# Designing a minibinder for a DUF4830 protein

The target is a DUF4830 domain-containing protein from Bacillus shivajii.

Target sequence: MRKISFLIFVSFIFIIGCQDREREGIPFPKEHENYLSSYGWDIRYSHSKVYFNYQETDKSIVHNQLNEHQKYVQEKKENANIDLTPYLDEPILQRGYIVETGSLNYDWIQAYVYEADDEMIGGYLVLYRKDKNDGVPVEIPLLDYQDLVG

Starting binder: QYKEKLEELMKEIKEVQKENPKKPDMYIEFDPELEEILENGEEDLLKPLVSDYKKYLKFAKKLVKVKKQ

Here is the predicted structure of the unmutated complex.
């Protein structure tokens, strides 16, 4: 009786007085949720927020093949079909998410999205299954969920 | 195993970013929801996060090194 009354009392207080038990985290943009949902992906968790602030770097360094920025940009072109080059004069935001796998046969799937100046640039997926590819995650371009079902 | 390694990577990334007190070309903010993943996630599900954060750490270290030269 007291145990049940305590739980009901606490729940009642939450409903009436403190409805807004918002997460004390960094909210993710609704635009990212809509973008990924348009491909059929539903966000489970947000795990990273990364800023690339290349406009404060010497432009000659950005174009150097030995520069880490150039390597990163080229990697995303090759593996993710994302061309960041037009956006290097603006701050670029990347958000990393874990998405619902649904009926897909993966242990988990990450989705990464990029934006500059509040506009979506693109995104890509990272697919993981313990018994595939020697347990090494695979980067692929952002595809519709239904295309992966097959 | 992966939880502990991920926590170590997060700490090291934060320390590298502190050594560059101005805005680095790249910096990382960890999402508060990540703590729930670390507490409730299965070890095998953390492995790809470890892989990603190793890449972030490597990138952050190279940017700090270039600016110090």
């Amino acid at each position: 009786m007291r145990k049940i009354s305590f739980l009901i009392f606490v729940s009642f207080i939450f409903i009436i007085g403190c409805q807004d038990r918002e997460r004390e985290g960094i909210p993710f943009p609704k635009e990212h949720e809509n973008y990924l949902s348009s491909y059929g992906w539903d966000i489970r968790y947000s795990h990273s927020k990364v800023y690339f602030n290349y406009q404060e770097t010497d432009k000659s360094i950005v174009h150097n093949q030995l520069n880490e920025h150039q390597k990163y940009v080229q990697e995303k072109k090759e593996n993710a079909n994302i061309d960041l080059t037009p956006y290097l004069d603006e701050p670029i935001l990347q958000r990393g998410y874990i998405v619902e796998t649904g009926s897909l046969n993966y242990d988990w799937i990450q989705a990464y999205v990029y934006e500059a100046d509040d506009e979506m640039i693109g995104g890509y997926l990272v697919l993981y299954r313990k018994d595939k590819n020697d347990g090494v995650p695979v980067e692929i371009p952002l595809l519709d969920y239904q295309d992966l079902v097959g | 195993q992966y939880k502990e390694k991920l926590e170590e990577l997060m700490k090291e990334i934060k320390e590298v970013q502190k050594e560059n007190p101005k805005k680095p070309d790249m910096y990382i903010e960890f999402d508060p929801e990540l703590e729930e993943i670390l507490e409730n996630g299965e070890e095998d599900l953390l492995k790809p996060l470890v892989s990603d954060y190793k890449k972030y750490l490597k990138f952050a270290k190279k940017l700090v090194k270039v600016k110090k030269q």

All structures and outcomes below are computed predictions, plausible but unverified by experiment.

## 1. L63->F

Binder L63, in helix 3, has no steady contact with the target. Taken alone, the L63->F variant is predicted to bind more tightly than the starting design, and it becomes the baseline, the best design so far. F63 packs against target Q65 and H69, so the larger ring probably spans a gap that leucine leaves open.

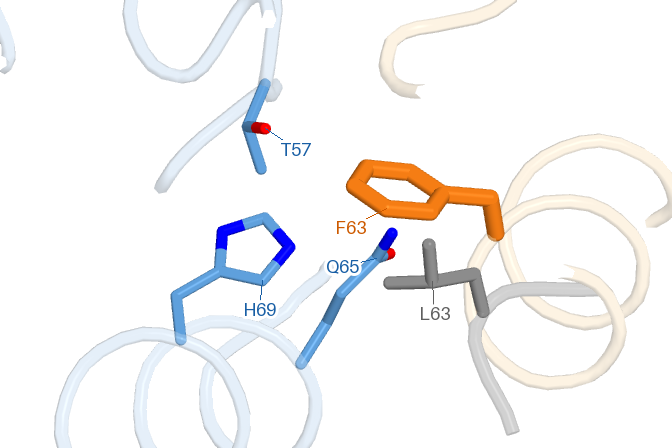
L63->F, with the old side chain gray, the new one orange, and target T57, Q65 and H69 blue. In every panel, a dashed line is a polar contact in that particular model; the text follows the consensus of the predictions, so the two can differ.

## 2. P32->S and L49->F

Binder P32, in helix 2, touches target G25, while L49, in helix 3, rests against target H47 and Q110. The prediction for P32->S with L49->F: far worse, so the baseline stays. The binder can no longer be placed with confidence. Lost proline rigidity or crowding by phenylalanine could be responsible, but neither substitution is isolated.

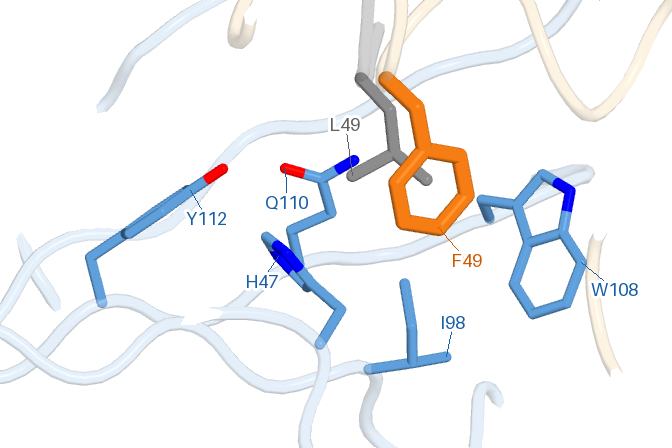
L49->F among target H47, I98, W108, Q110 and Y112.

## 3. I37->V

Binder I37, in helix 2, lies against target Y45 and W108. Set against the baseline, I37->V is predicted to underperform badly and is dropped. No reliable bound arrangement emerges. Valine is only one carbon smaller, which suggests that a close fit here matters, though there are no new contacts to confirm it.

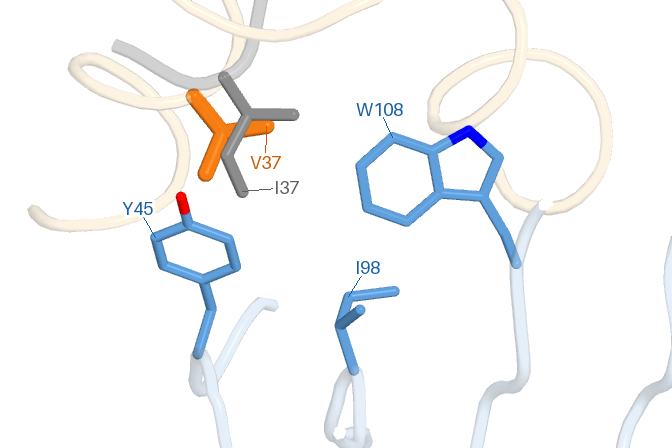
I37->V near target Y45, I98 and W108.

## 4. Y53->I

Binder Y53, in helix 3, touches target H47 and hydrogen-bonds to its side chain and backbone. When Y53->I is introduced, predicted binding declines, so tyrosine stays. I53 makes no lasting contact, and binder P48 loses target Y128 and P137. Isoleucine probably lacks both the reach and the hydroxyl needed here.

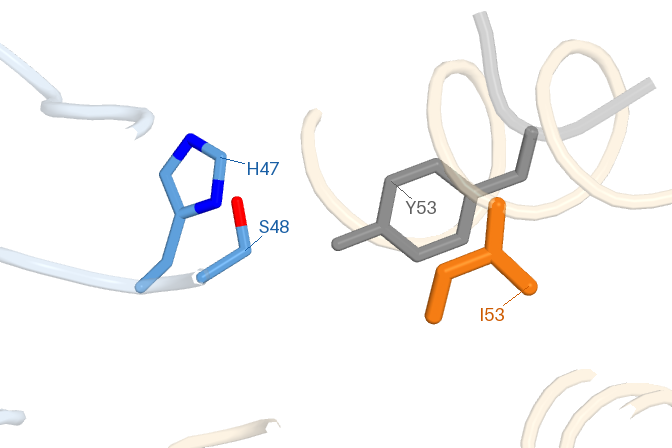
Y53->I beside target H47 and S48.

## 5. D25->V

Binder loop residue D25 shares a backbone hydrogen bond with target N53 and also hydrogen-bonds to T57. By itself, D25->V is expected to bind far more tightly than the baseline, and it is carried forward. Valine keeps the backbone bond and nestles against target Y54, T57, Q65 and H69. Despite its polar residues, this patch seems to prefer nonpolar packing to a charge that is costly to bury.

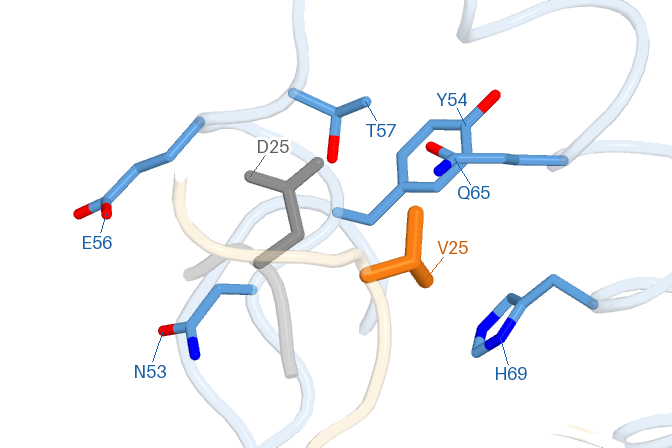
D25->V among target N53, Y54, T57, Q65 and H69.

## 6. L34->M and F59->M

Binder L34, in helix 2, only grazes target S46 and H47, while F59, in helix 3, contacts target E68 and Y72. The computed call on L34->M with F59->M: better, and both join the baseline. M34 packs against target H47, and M59 against F52 and Y72. Flexible methionines may settle more closely into these surfaces, but the credit cannot be divided.

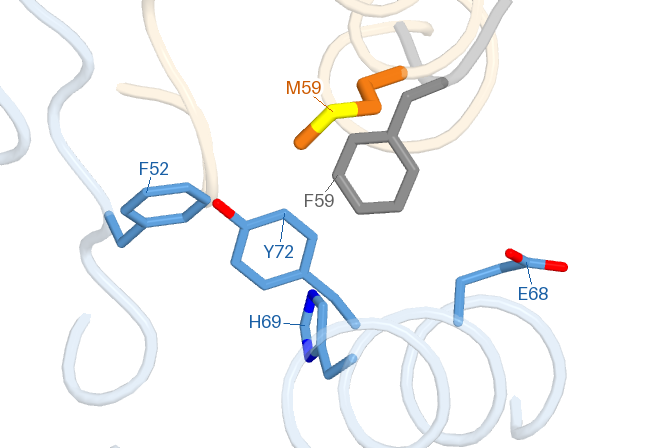
F59->M with target F52, E68, H69 and Y72.

## 7. E33->D

Binder E33, in helix 2, touches target P27 and Y45 and hydrogen-bonds to the S46 backbone. In predicted binding, E33->D roughly matches the baseline and is not adopted. Aspartate retains the Y45 contact and the S46 bond, so either length of acid apparently serves.

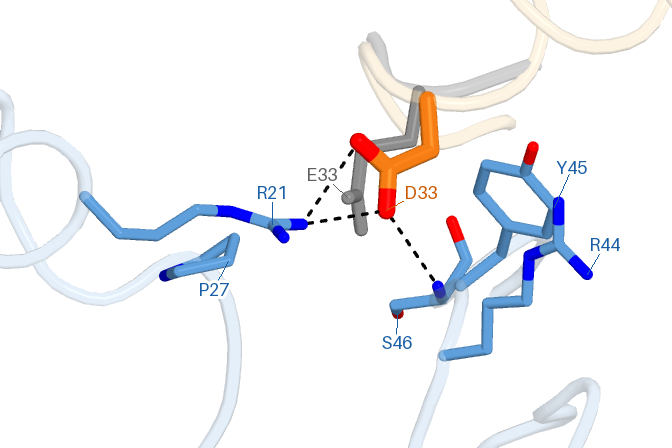
E33->D near target P27, Y45 and S46.

## 8. K23->N

Binder K23 sits in a loop with no steady target partner. With K23->N, modelled binding holds about steady, and the baseline is unchanged. Asparagine touches target E56, a contact that seems to add little.

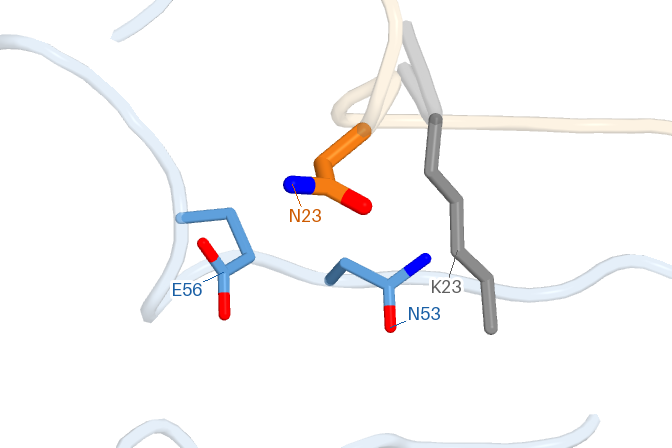
K23->N beside target N53 and E56.

## 9. D31->L

Binder loop residue D31 hydrogen-bonds to target S46 and the H47 and S48 backbone, and forms salt bridges with K49 and R95. Taken alone, the D31->L variant is predicted to bind far less tightly and is discarded. Leucine still lies along target S46 to K49 and keeps the main-chain bond to H47, but the carboxylate's interactions vanish. Packing apparently cannot replace this polar network.

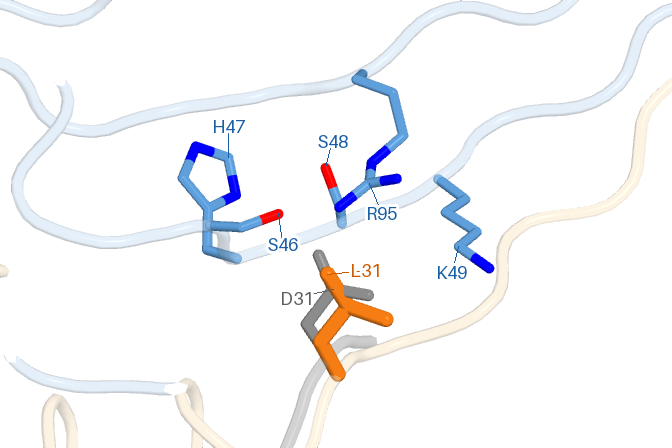
D31->L with target S46, H47, S48, K49 and R95.

## 10. F30->R

F30, on the binder's strand, only brushes target H47 and S48. The prediction for F30->R: far worse, so phenylalanine remains. Arginine makes equally scant contact, which leaves the result unexplained. One possibility is that the ring supports the binder's own fold and positions neighbouring D31, which here loses a hydrogen bond to the target H47 backbone.

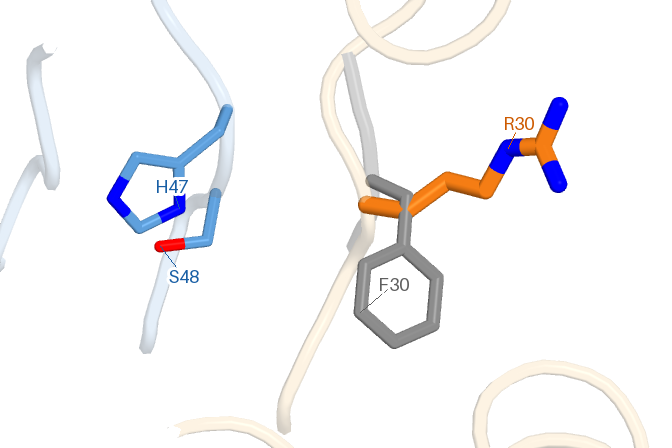
F30->R near target H47 and S48.

## 11. K62->E

Binder K62, in helix 3, has a salt bridge with target E68 and a backbone hydrogen bond with Q65. Compared with the baseline, K62->E is predicted to come out ahead, and it is kept. Glutamate packs against target L66, N67 and E68 and hydrogen-bonds to the backbone of N67, E68 and H69. It probably caps the start of that helix, where free amide groups welcome a negative charge, and this may outweigh the lost salt bridge.

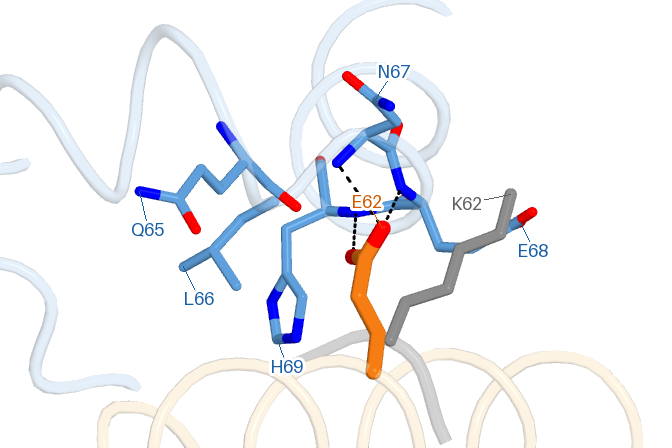
K62->E alongside target Q65, L66, N67, E68 and H69.

## 12. M59->S

Binder M59 now rests against target E68, H69 and Y72. When M59->S enters the baseline, computed binding declines, so methionine is retained. Serine has no steady contact and is probably too short to reach a surface that both methionine and phenylalanine cover.

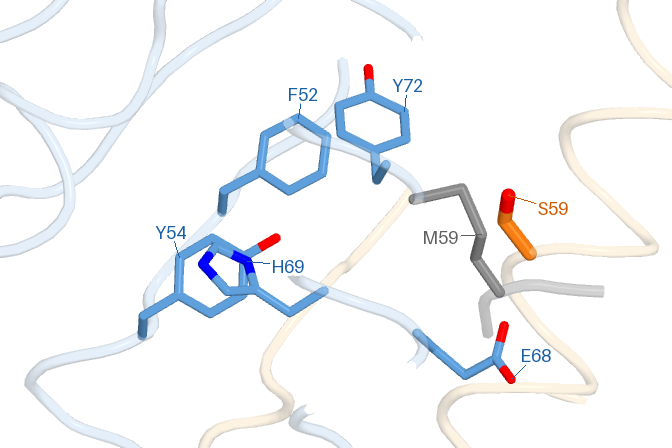
M59->S with target F52, E68, H69 and Y72.

## 13. V66->A

Binder V66, late in helix 3, touches target Q65 and L66. On its own, V66->A is expected to bind about as tightly as the baseline, which stays. Alanine keeps only the Q65 contact, suggesting that the extra packing here contributes little.

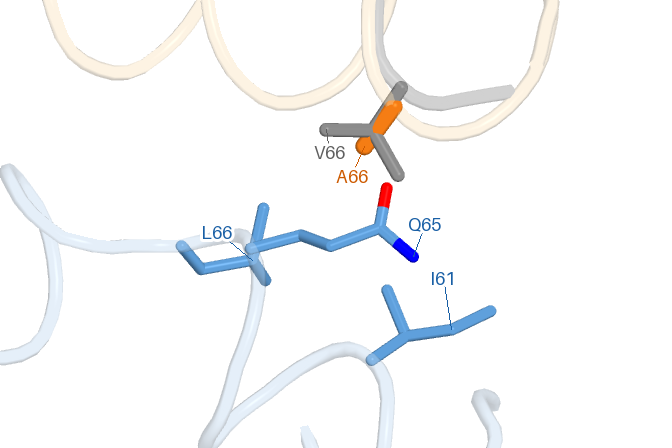
V66->A near target I61, Q65 and L66.

## 14. D31->L and M59->W

Binder D31 bonds to target S46, H47, S48 and R95, while M59 covers target E68, H69 and Y72. The computed call on D31->L with M59->W: far worse, and neither is kept. L31 packs without any polar bonds, and W59 meets target F52 and Y72. The result of design 9 suggests that D31->L could account for the loss, so tryptophan's own effect is unknown.

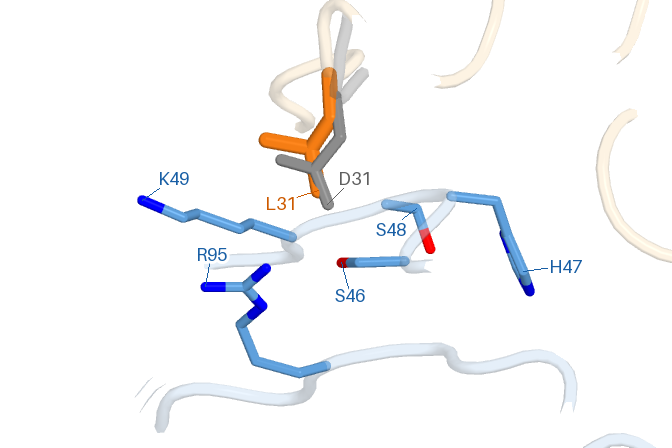
D31->L among target S46, H47, S48, K49 and R95.

## 15. E62->D

Binder E62 hydrogen-bonds to the backbone of target N67, E68 and H69. E62->D is predicted to underperform the baseline and is set aside. Aspartate loses those bonds and sits close to the like charge of target E68. Negative charge alone is apparently insufficient, and glutamate's extra carbon probably lets it reach the backbone.

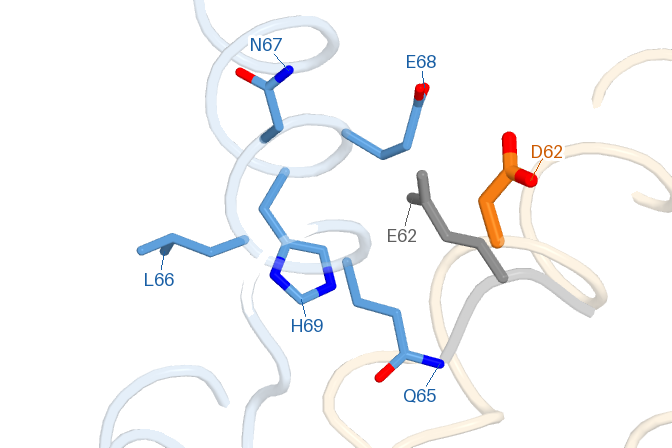
E62->D beside target L66, N67, E68 and H69.

## 16. D52->E

Binder D52, in helix 3, hydrogen-bonds to target Q110 and Y112, close to the acidic E139. When D52->E is introduced, predicted binding is about unchanged, and aspartate stays. Glutamate still touches target Y112 and remains near E139, but bonds to Y124 instead, in what looks like an even trade.

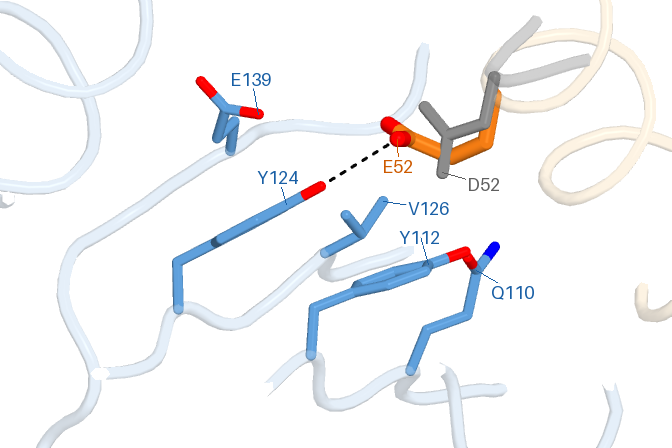
D52->E with target Q110, Y112, Y124 and E139.

## 17. Y56->S

Binder Y56, in helix 3, leans on target V50 and hydrogen-bonds to Q94. Taken alone, the Y56->S variant is predicted to bind less tightly and is not kept. Both contacts disappear. Serine also has a hydroxyl, but it probably cannot span the distance that the ring covers.

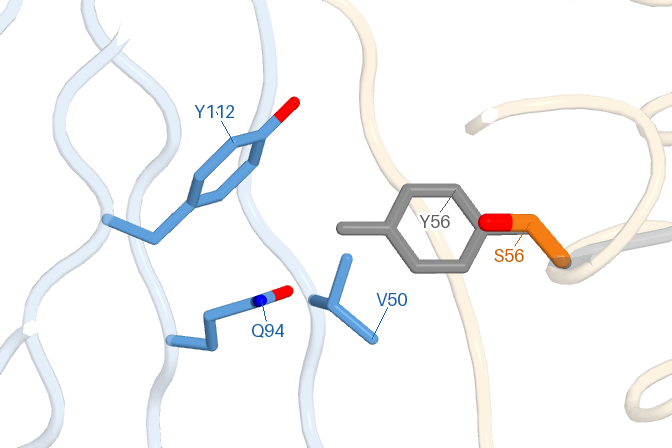
Y56->S near target V50, Q94 and Y112.

## 18. K23->Y

In the current baseline, binder K23 forms a salt bridge with target E56. The prediction for K23->Y: no real difference, so lysine remains. Tyrosine touches E56 without the charge pairing. Together with the asparagine variant, this suggests a tolerant position whose salt bridge is dispensable.

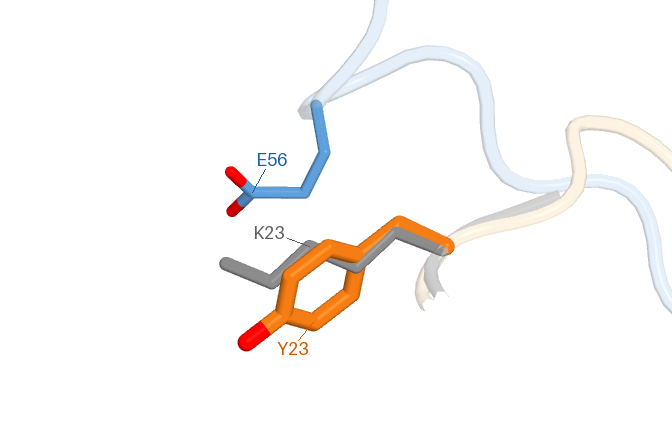
K23->Y beside target E56.

## 19. L45->W

Binder L45, early in helix 3, fits against target D107, W108 and Y128. L45->W is predicted to fall far short of the baseline and is rejected. Tryptophan contacts target H47, I98, W108 and Q110, and the binder shifts, pulling its V25 off target T57 and L66 and its M26 off target V50. The bulky ring probably fits only by displacing distant parts of the interface.

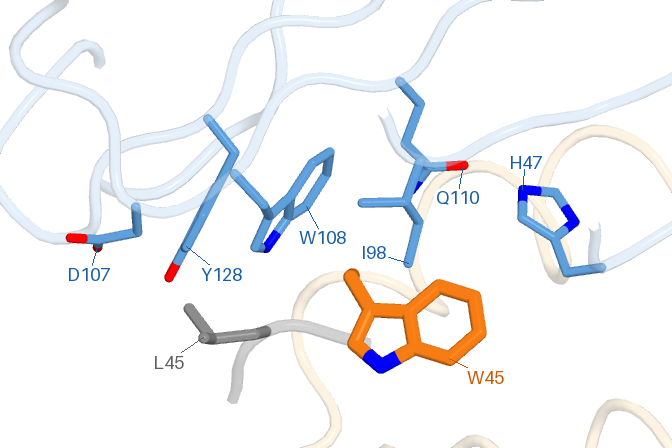
L45->W among target H47, I98, D107, W108, Q110 and Y128.

## The final design and what the target favors

The best design is design 11, which carries D25->V, L34->M, F59->M, K62->E and L63->F. It is predicted to bind far better than the start, with a confidently modelled interface.

Final binder: QYKEKLEELMKEIKEVQKENPKKPVMYIEFDPEMEEILENGEEDLLKPLVSDYKKYLKMAKEFVKVKKQ

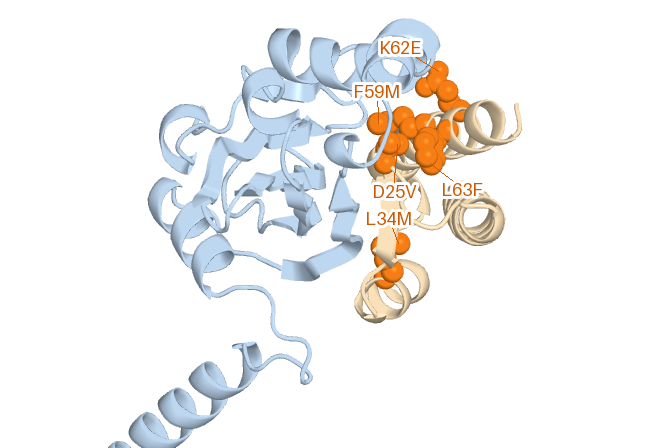
The final complex, with the target pale blue, the binder pale orange and side chains that differ from the start as orange spheres.

The predictions favor a binder whose backbone at positions 25, 27, 29 and 31 pairs with target N53, Y51, K49 and H47. The two ends of this stretch want different chemistry. Position 25 does better with nonpolar valine, while position 31 needs aspartate's bonds to target S46, H47, S48 and R95.

Along the binder's helices, the predictions favor isoleucine at 37 against target Y45, leucine at 45 against W108, and tyrosines at 53 and 56 that both pack and hydrogen-bond. Near target Q65 to Y72, they favor sizeable hydrophobic side chains at binder positions 59 and 63, and a glutamate at 62 long enough to reach the backbone. Methionine at 34 is supported only together with methionine at 59.

Binder positions 23, 33, 52 and 66 tolerate the substitutions tried. The predictions argue against smaller side chains at 37, 53 and 56, serine at 59, aspartate at 62, tryptophan at 45, arginine at 30, leucine at 31, and the pairing of P32->S with L49->F.